# Antibody variants against YjbR

The target is the YjbR protein from Nocardiaceae.

Target sequence: MAKYKEVLEYGTKQYADVFSLLAANGFQASFTQTGGMCAAIELCIDEERFALITEDDGPLEWERFEHHGWAVGVYNKADTSDAVILETVPDASPTALVTLLVSVRTLLAQTQSG

Starting antibody Fv, numbered sequentially along its heavy (H:) and light (L:) chains: VH: QVQLQESGPGLVKPSETLSLTCTVSGFTGKVPVIHWVRQAPGKGLEWLGVIMPLSYVVYNTPFTSRLTISVDTSKNQFSLKLSSVTAADTAVYYCARTIRGRLSHWGQGTLVTVSS VL: EIVLTQSPDFQSVTPKEKVTITCRASQSVNKYLHWYQQKPDQSPKLLIKHATTLESGIPSRFSGSGSGTDFTLTINSLEAEDAATYYCQQYREPPITFGQGTKLEIK

The predicted pose of the binder on its target:
């Protein structure tokens, strides 16, 4: 039986190209799962918030080649029941993800300044 | 096309172990993520657990002491074992493949009756 | 654990009429909710994914709406073959849970 750590390492390897791109764009990311079946890439946003990267229509695919689109949800650490920002794109490319993350950062800056 | 077929004995005696196999075909070279769900006669659907890559298993809480889910990756053959069964474990047992977090492909189900 | 409560438990329906089934979650599941159809002696069949998206091959008379805690499955012009039990299912967090089911029968 594989250990939980090894399963997370498997997911990390599956998305190695994405992690490299996220790091190159200044994001601190890790592969995670919520409750043992729902994969996601977690991003640190700040002390109060984090983001989850998933498929555009559900949890992230465990197999990299089955991945087909992106969603980025931003959550408050104090109340994780709903995303405060949710953006999606049906384009599976890692570049589309970075573009989506830039959009999310812009939305976060706008809500704080208002 | 991905196909799932459950198999195993239709009758199990109380206190014994229920043992089922799910054979997955039409899958290209990768270990699928498989869920097990059961349905007692006339009742709703009950999630039992999921097996993921590297044989990592998450069980539904009531079953953690009695349930074992495993896979033979060389055959894409998944197994469910439920120990110390009672009449309450009588149900149709399904295996199902997940695609993007949803149970998109289900086997036909197999009825297991727990009776002396 | 997230509890899903469907309404009604049972409904006797007339062909060509509009049917609405609701699913209420005990806490928000965002759009992480699916709808399944199960006909007698058959396995469940995925109808609606991610609250609102019709699965490939499903007739357009089926639709889903809602987010958060309140969800609706609508059959816009019921056909006789739609007599079945319908389940909502959340996957926001484990354990995976289903609603208790809504059985539709033809009058």
């Amino acid at each position: 039986m594989a250990k939980y750590k090894e399963v997370l390492e498997y997911g990390t390897k599956q998305y190695a190209d994405v992690f490299s791109l996220l790091a190159a764009n200044g994001f601190q990311a890790s592969f995670t799962q919520t409750g043992g079946m729902c994969a996601a890439i977690e991003l640190c946003i700040d002390e109060e918030r984090f983001a989850l990267i998933t498929e555009d229509d559900g949890p992230l695919e465990w197999e990299r080649f089955e991945h087909h689109g992106w969603a980025v949800g931003v959550y408050n650490k104090a109340d994780t029941s709903d995303a405060v920002i949710l953006e999606t794109v049906p384009d599976a490319s890692p570049t589309a993800l970075v573009t989506l993350l830039v959009s999310v950062r812009t939305l976060l800056a706008q809500t704080q300044s208002g | 096309q991905v196909q799932l077929q459950e198999s195993g004995p239709g009758l199990v005696k109380p206190s014994e172990t229920l043992s089922l196999t799910c054979t997955v075909s039409g899958f290209t070279g990768k270990v699928p993520v498989i869920h097990w769900v059961r349905q007692a006669p006339g009742k709703g659907l009950e999630w039992l657990g999921v097996i993921m890559p590297l044989s990592y298993v998450v069980y539904n809480t009531p079953f953690t002491s009695r349930l074992t889910i495993s896979v033979d990756t060389s055959k894409n053959q998944f197994s469910l074992k439920l120990s110390s069964v009672t009449a309450a474990d009588t149900a149709v047992y399904y295996c199902a493949r997940t695609i993007r977090g949803r149970l998109s492909h289900w086997g036909q189900g197999t009825l297991v009756t727990v009776s002396s | 654990e997230i509890v899903l409560t469907q309404s009604p438990d049972f409904q006797s329906v007339t062909p060509k009429e509009k049917v609405t089934i609701t699913c209420r979650a005990s806490q928000s599941v965002n759009k992480y909710l699916h709808w399944y159809q199960q006909k007698p002696d058959q396995s469940p069949k995925l109808l609606i994914k991610h609250a609102t998206t019709l699965e490939s091959g499903i007739p357009s008379r089926f639709s889903g709406s809602g987010s958060g805690t309140d969800f609706t499955l609508t059959i816009n012009s019921l056909e006789a073959e739609d007599a079945a039990t319908y389940y909502c299912q959340q996957y926001r967090e484990p354990p995976i849970t289903f609603g208790q089911g809504t059985k539709l029968e033809i009058k």

All structures and binding effects described here are computed predictions that only experiments could confirm.

## Design 1

Problem: What does H:R100T + L:H50Y, in CDR-H3 and CDR-L2, do to the starting antibody?

Solution: The pair is predicted to diminish binding. In the start, H:Arg100 forms a salt bridge with target Glu61 and hydrogen bonds to target His68 and the Glu66 backbone, while L:His50 bonds to the backbone of target Asp57. Threonine lacks arginine's reach and charge, and tyrosine is bulkier than histidine. The variant cannot be placed reliably on the target, and either edit could be responsible.

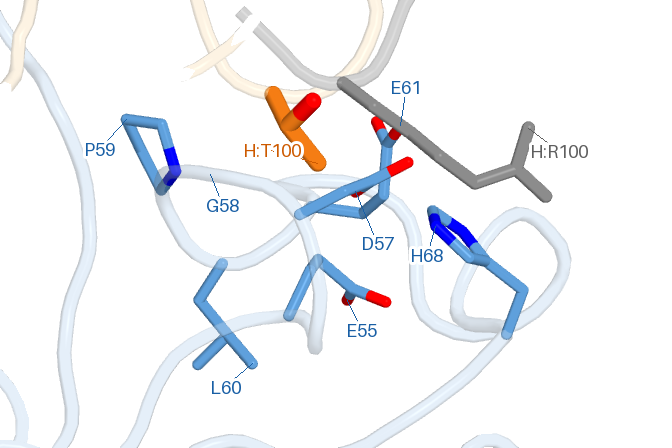
H:R100T near target Glu61 and His68, with the old side chain in gray, the new one in orange and target residues in blue. Only one of the repeated predictions is pictured each time, with dashes for its possible hydrogen bonds; the discussion ignores those that don't recur across predictions.

## Design 2

Problem: How does CDR-H3 respond to two aromatic residues, H:R100Y + H:G101F?

Solution: This design is predicted to bind worse than the start. Tyrosine cannot replace the salt bridge to target Glu61, and phenylalanine adds a ring where H:Gly101 only grazes target Pro59. Lost charge and crowding are both plausible causes, but no dependable bound structure emerges to distinguish them.

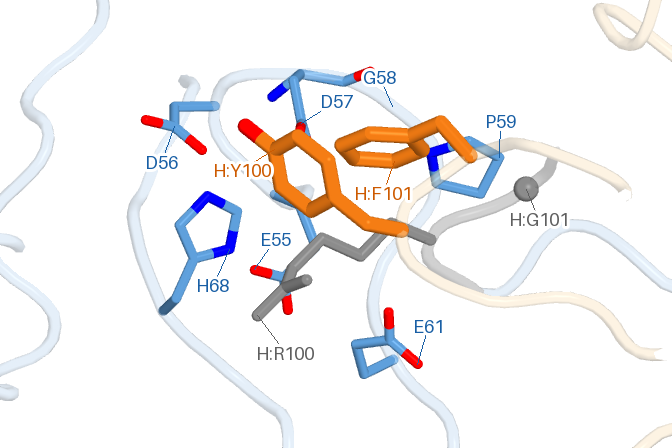
H:R100Y + H:G101F laid onto the starting pose, near target Pro59, Glu61 and His68.

## Design 3

Problem: What follows from H:Y56K in CDR-H2?

Solution: Predicted binding falls below that of the start. H:Tyr56 rests against Tyr4 and Val7 on a target helix. Where the lysine would lie is uncertain, but a flexible, charged side chain is probably a poor substitute for a flat ring on this hydrophobic patch.

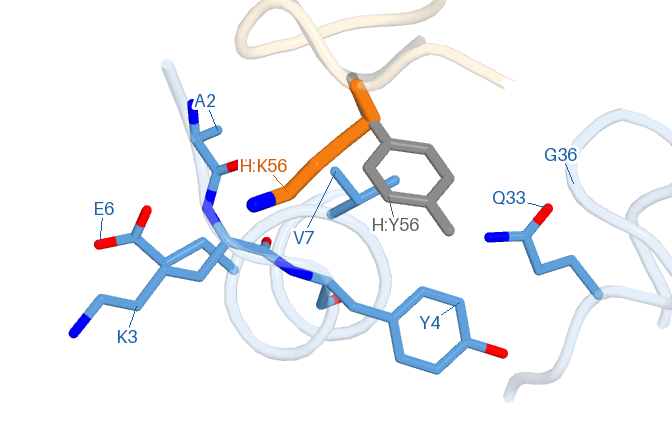
H:Y56K superimposed on the starting pose, beside target Tyr4 and Val7.

## Design 4

Problem: How does the larger side chain of H:M52W fare in CDR-H2?

Solution: It is predicted to diminish binding relative to the start. H:Met52 fits against Gly36 and Trp62, both in target loops. Methionine can bend to follow such a surface, whereas rigid tryptophan may not fit. That remains an inference, since the variant has no well-defined binding position.

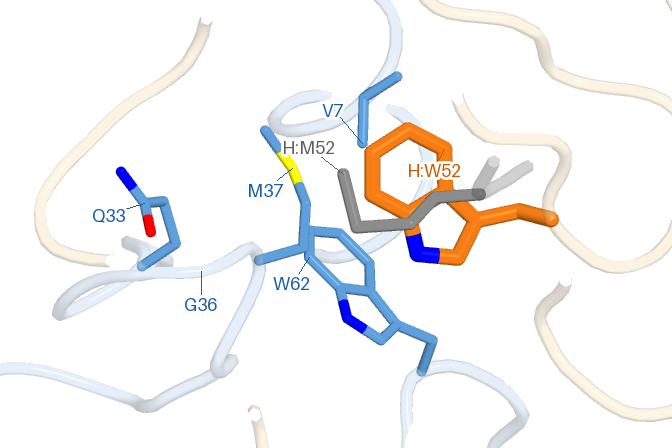
H:M52W with target Gly36, Met37 and Trp62.

## Design 5

Problem: What happens with the single CDR-H3 edit H:R100Q?

Solution: The antibody is predicted to bind worse than the start. Glutamine can still donate hydrogen bonds, but it is shorter than arginine and cannot form a salt bridge with target Glu61. Its own contacts are unresolved. Together with the threonine and tyrosine designs, this suggests that the acidic target loop prefers a long, positive side chain here.

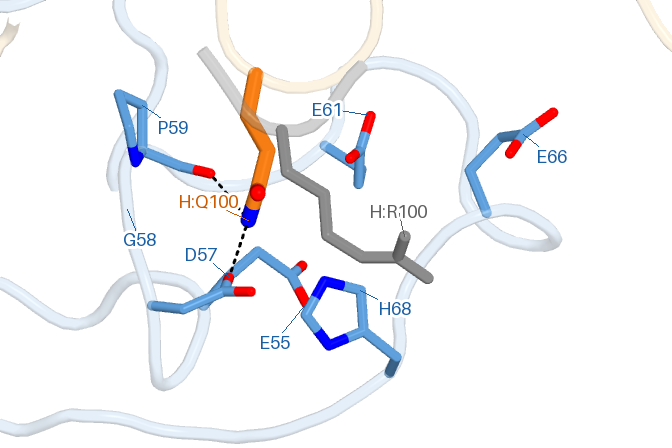
H:R100Q among target Glu61, Glu66 and His68.

## Design 6

Problem: What is the effect of H:L54Y in CDR-H2?

Solution: Compared with the start, binding is expected to diminish. H:Leu54 nestles against Glu6 and Tyr10, one turn apart on a target helix. Tyrosine's longer shape and polar tip may suit that spot less well, although the modelled complex is too uncertain to show how.

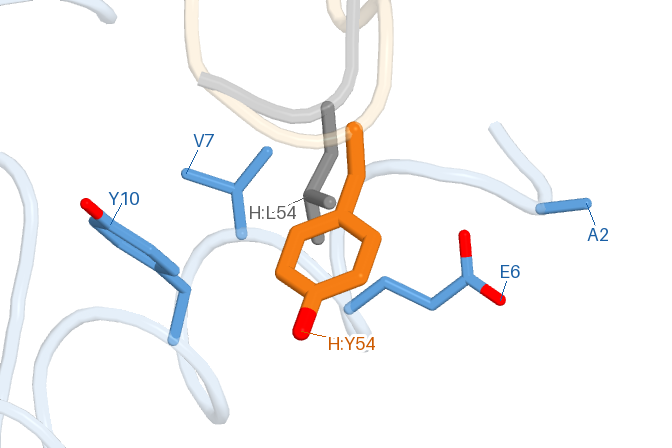
H:L54Y alongside target Glu6, Val7 and Tyr10.

## Design 7

Problem: In CDR-L3, how does L:Y91V compare with the start?

Solution: The valine variant is predicted to bind worse. L:Tyr91 lies over target Gly58 and Pro59 and hydrogen bonds to the Asp57 backbone. No trustworthy placement is found for the variant, but valine has no hydroxyl and is probably too short to cover the same loop.

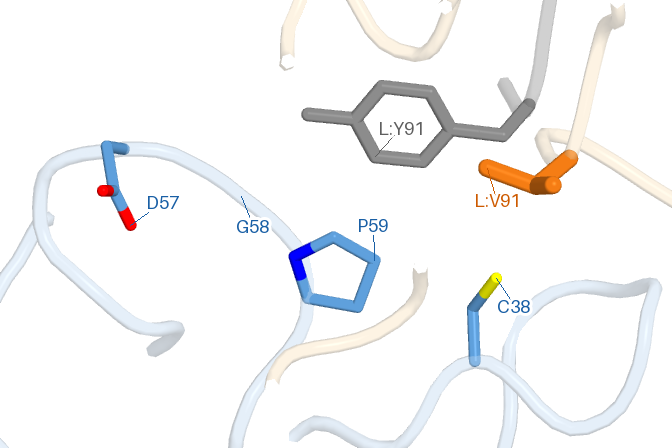
L:Y91V facing target Asp57, Gly58 and Pro59.

## Design 8

Problem: What comes of editing CDR-L2 and CDR-L3 together with L:H50Y + L:R92T?

Solution: The combination is predicted to diminish binding against the start. Both original residues hydrogen bond to the target backbone, L:His50 at Asp57 and L:Arg92 at Thr80. A larger ring at one site and a shorter side chain at the other could disturb these bonds. The new contacts are unclear, as is each edit's share.

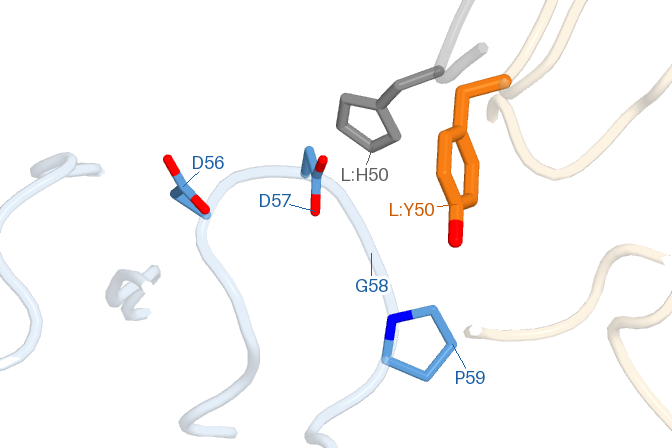
The L:H50Y edit near target Asp56, Asp57 and Gly58.

## Design 9

Problem: How does a small polar residue, L:Y91N, do in CDR-L3?

Solution: Worse binding than the start is predicted. Asparagine could in principle hydrogen bond, but it lacks the ring that covers target Gly58 and Pro59, and its position cannot be established. Since valine also falls short, tyrosine's size and reach seem to matter here.

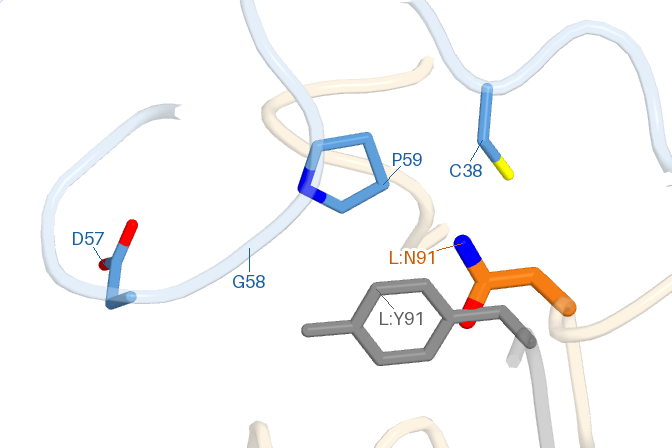
L:Y91N with target Cys38, Asp57, Gly58 and Pro59.

## Design 10

Problem: Where does H:H35L + L:H50N, in CDR-H1 and CDR-L2, leave the antibody?

Solution: It is predicted to bind about as well as the start, which remains the running best. H:Leu35 gives up histidine's contact with target Met37. L:Asn50 stops packing against target Asp57 but keeps the hydrogen bond to its backbone. Elsewhere, H:Lys30 gains a hydrogen bond to target Tyr10 and L:Tyr91 meets target Cys38, so gains may offset losses.

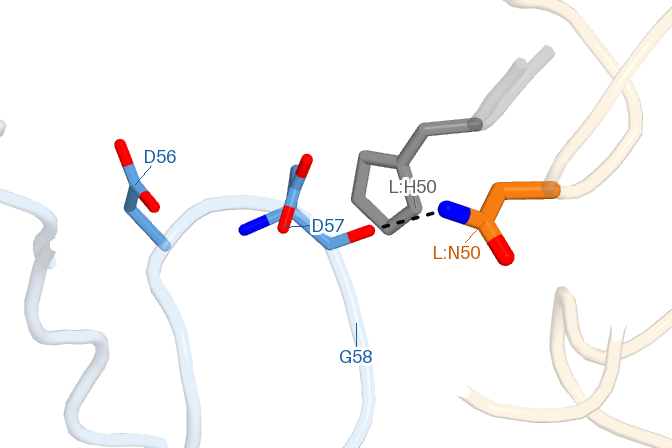
The L:H50N edit beside target Asp56, Asp57 and Gly58.

## Design 11

Problem: What do two lysines, L:Y32K + L:R92K, do in CDR-L1 and CDR-L3?

Solution: They are predicted to boost binding, and both carry forward as the new running best. L:Tyr32 sits against target Gly58, whereas L:Lys32 only brushes target Thr34 and Gly35. At L:92, a hydrogen bond to the target Thr80 backbone gives way to a backbone-to-backbone bond with target Gly36.

The antibody also shifts on the target. H:Tyr56 picks up target Met37, and H:Arg100 settles against target Asp57 and Gly58. Meanwhile H:His35, H:Met52 and L:His50 lose packing with target Met37, Gly36 and Asp57, respectively. The benefit may come from this overall reseating, and neither lysine can be credited alone.

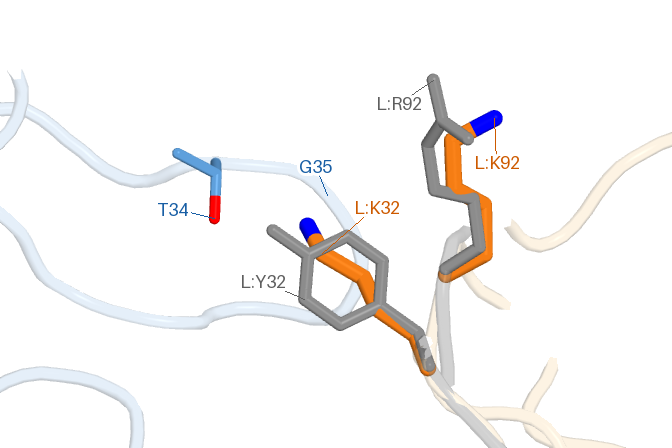
L:Y32K + L:R92K near target Thr34 and Gly35, with the old binder laid onto the new pose.

## Design 12

Problem: What does exchanging isomers with H:L103I do in CDR-H3?

Solution: This variant is predicted to bind worse than the running best. Neither leucine nor isoleucine makes a lasting contact with the target, so the contacts do not explain the result. An indirect effect on the loop's shape is possible.

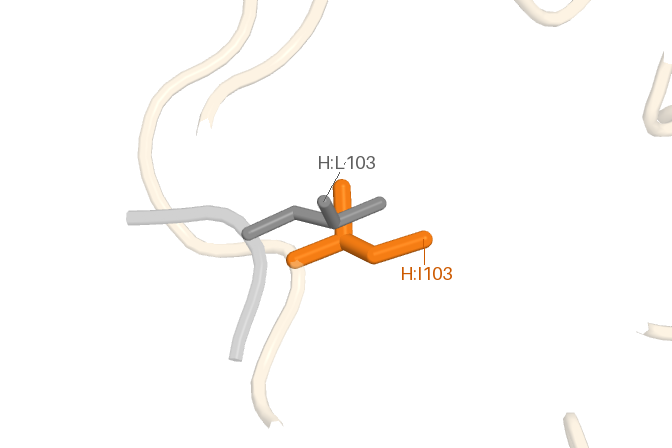
H:L103I, with no target residue close enough to be drawn.

## Design 13

Problem: How does L:P94V in CDR-L3 affect the running best?

Solution: The design is predicted to bind far better and becomes the running best. L:Pro94 hardly reaches target Gly36, while L:Val94 packs against it. Glycine leaves its backbone exposed, and a branched hydrophobic residue may cover it well. Removing proline may also relax the antibody loop. The gain comes despite the loss of the salt bridge between H:Arg100 and target Glu61.

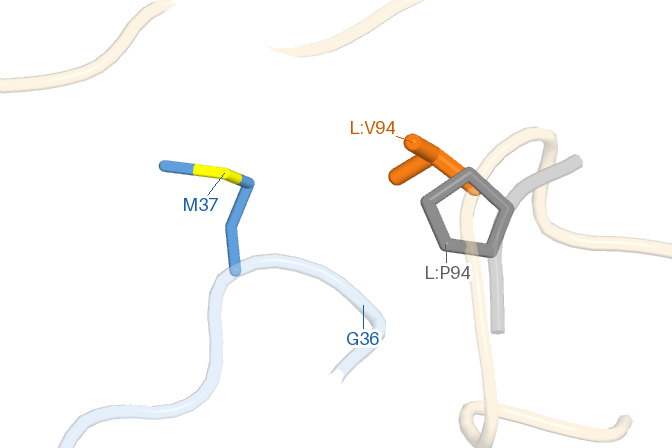
L:P94V next to target Gly36 and Met37.

## Design 14

Problem: What results from H:S55T + L:H50L, in CDR-H2 and CDR-L2?

Solution: Binding is predicted to be far worse than for the running best. H:Ser55 skims target Met1, and threonine likewise only skims Met1 and Ala2. L:Leu50 packs against target Asp57 but cannot make histidine's hydrogen bond to its backbone. H:Arg100 regains its salt bridge with target Glu61 and L:Tyr91 gains packing with target Pro59, evidently without compensating. The lost hydrogen bond is a plausible cause, though neither edit is tested alone.

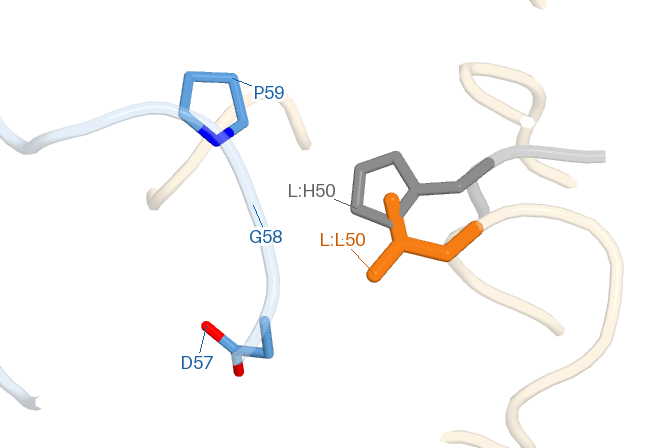
The L:H50L edit by target Asp57, Gly58 and Pro59.

## Design 15

Problem: How does CDR-H3 take H:R97S + H:G101L?

Solution: These edits are predicted to diminish binding greatly from the running best. Serine cannot maintain the salt bridge from H:Arg97 to target Glu66, and leucine adds bulk where H:Gly101 lightly touches target Cys38 and Pro59. With no reliable complex, the cause stays open. Both designs that enlarge H:Gly101 do poorly, but both also remove an arginine.

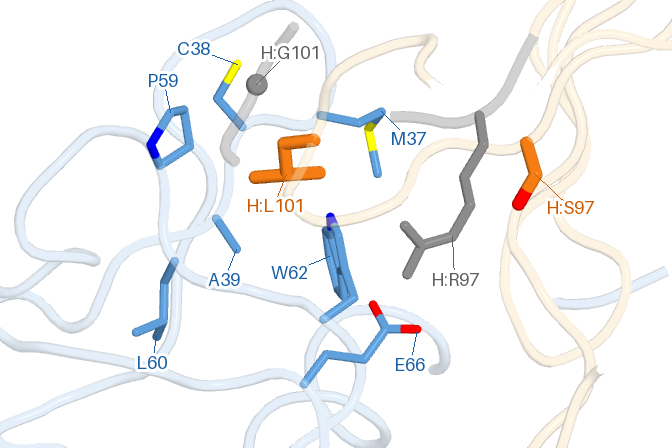
H:R97S + H:G101L amid target Cys38, Pro59, Trp62 and Glu66.

## Design 16

Problem: What does the charge reversal L:K49E do in the framework?

Solution: The variant is predicted to bind far worse than the running best. L:Lys49 forms a salt bridge with target Asp57, while glutamate makes only marginal contact, probably because like charges repel. L:His50 also loses its bond to the Asp57 backbone, and H:Leu54 its packing with target Glu6. New hydrogen bonds from L:Asn30 to target Thr80 and between the L:Tyr91 and target Gly36 backbones do not make up the difference.

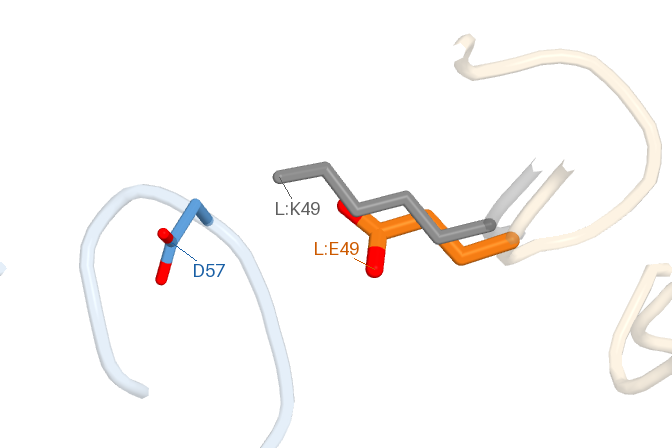
L:K49E opposite target Asp57.

## Design 17

Problem: What happens when L:I96W puts a large ring in CDR-L3?

Solution: The edit is predicted to boost binding and joins the running best. L:Ile96 scarcely meets target Gly36, whereas L:Trp96 hydrogen bonds to its backbone. Tryptophan's longer reach and ring NH probably allow this, and the benefit appears to outweigh a lost hydrogen bond from L:Lys32 to the target Thr34 backbone.

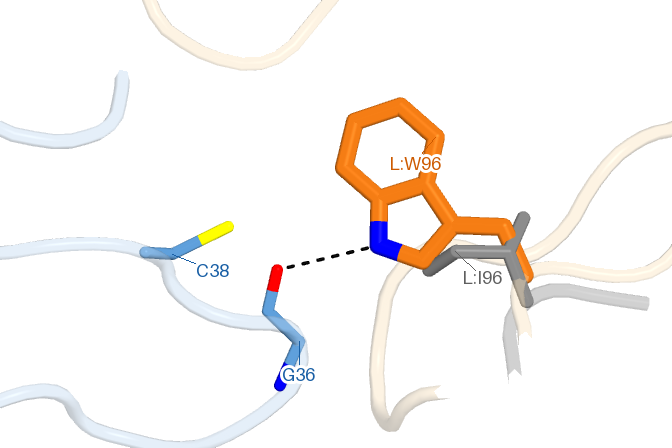
L:I96W close to target Gly36 and Cys38.

## What this target wants from a binder

The overall best is design 17, which carries L:Y32K + L:R92K + L:P94V + L:I96W. It is predicted to bind far better than the start, with a confidently modelled interface.

Final sequence: VH: QVQLQESGPGLVKPSETLSLTCTVSGFTGKVPVIHWVRQAPGKGLEWLGVIMPLSYVVYNTPFTSRLTISVDTSKNQFSLKLSSVTAADTAVYYCARTIRGRLSHWGQGTLVTVSS VL: EIVLTQSPDFQSVTPKEKVTITCRASQSVNKKLHWYQQKPDQSPKLLIKHATTLESGIPSRFSGSGSGTDFTLTINSLEAEDAATYYCQQYKEVPWTFGQGTKLEIK

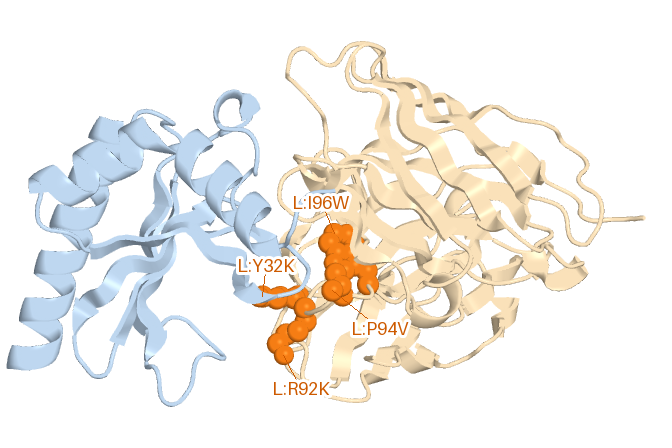
The whole final complex, with the target in pale blue, the binder in pale orange and side chains that differ from the start as orange spheres.

The predictions favor positive charge facing the target's acidic stretch from Glu55 to Glu66. H:Arg97 pairs with target Glu66, while H:Arg100, H:Arg102 and the framework residue L:Lys49 converge on target Asp57. A compact hydrogen-bonding residue at L:50, histidine or perhaps asparagine, suits the Asp57 backbone.

Around target Gly36, they favor close packing and backbone hydrogen bonds, supplied by the branched L:Val94, the ring of L:Trp96 and the main chain of L:Lys92. The target's first helix, Met37 and Trp62 call for well-fitted hydrophobic residues: flexible H:Met52, aliphatic H:Leu54 and aromatic H:Tyr56. At L:91, beside target Cys38, tyrosine is preferred over valine or asparagine.

The predictions argue against removing the arginines at H:97 and H:100, placing negative charge near target Asp57, putting large rings at H:52 or H:54, or replacing H:Tyr56 with lysine. They also favor keeping H:Leu103 and, less certainly, H:Gly101.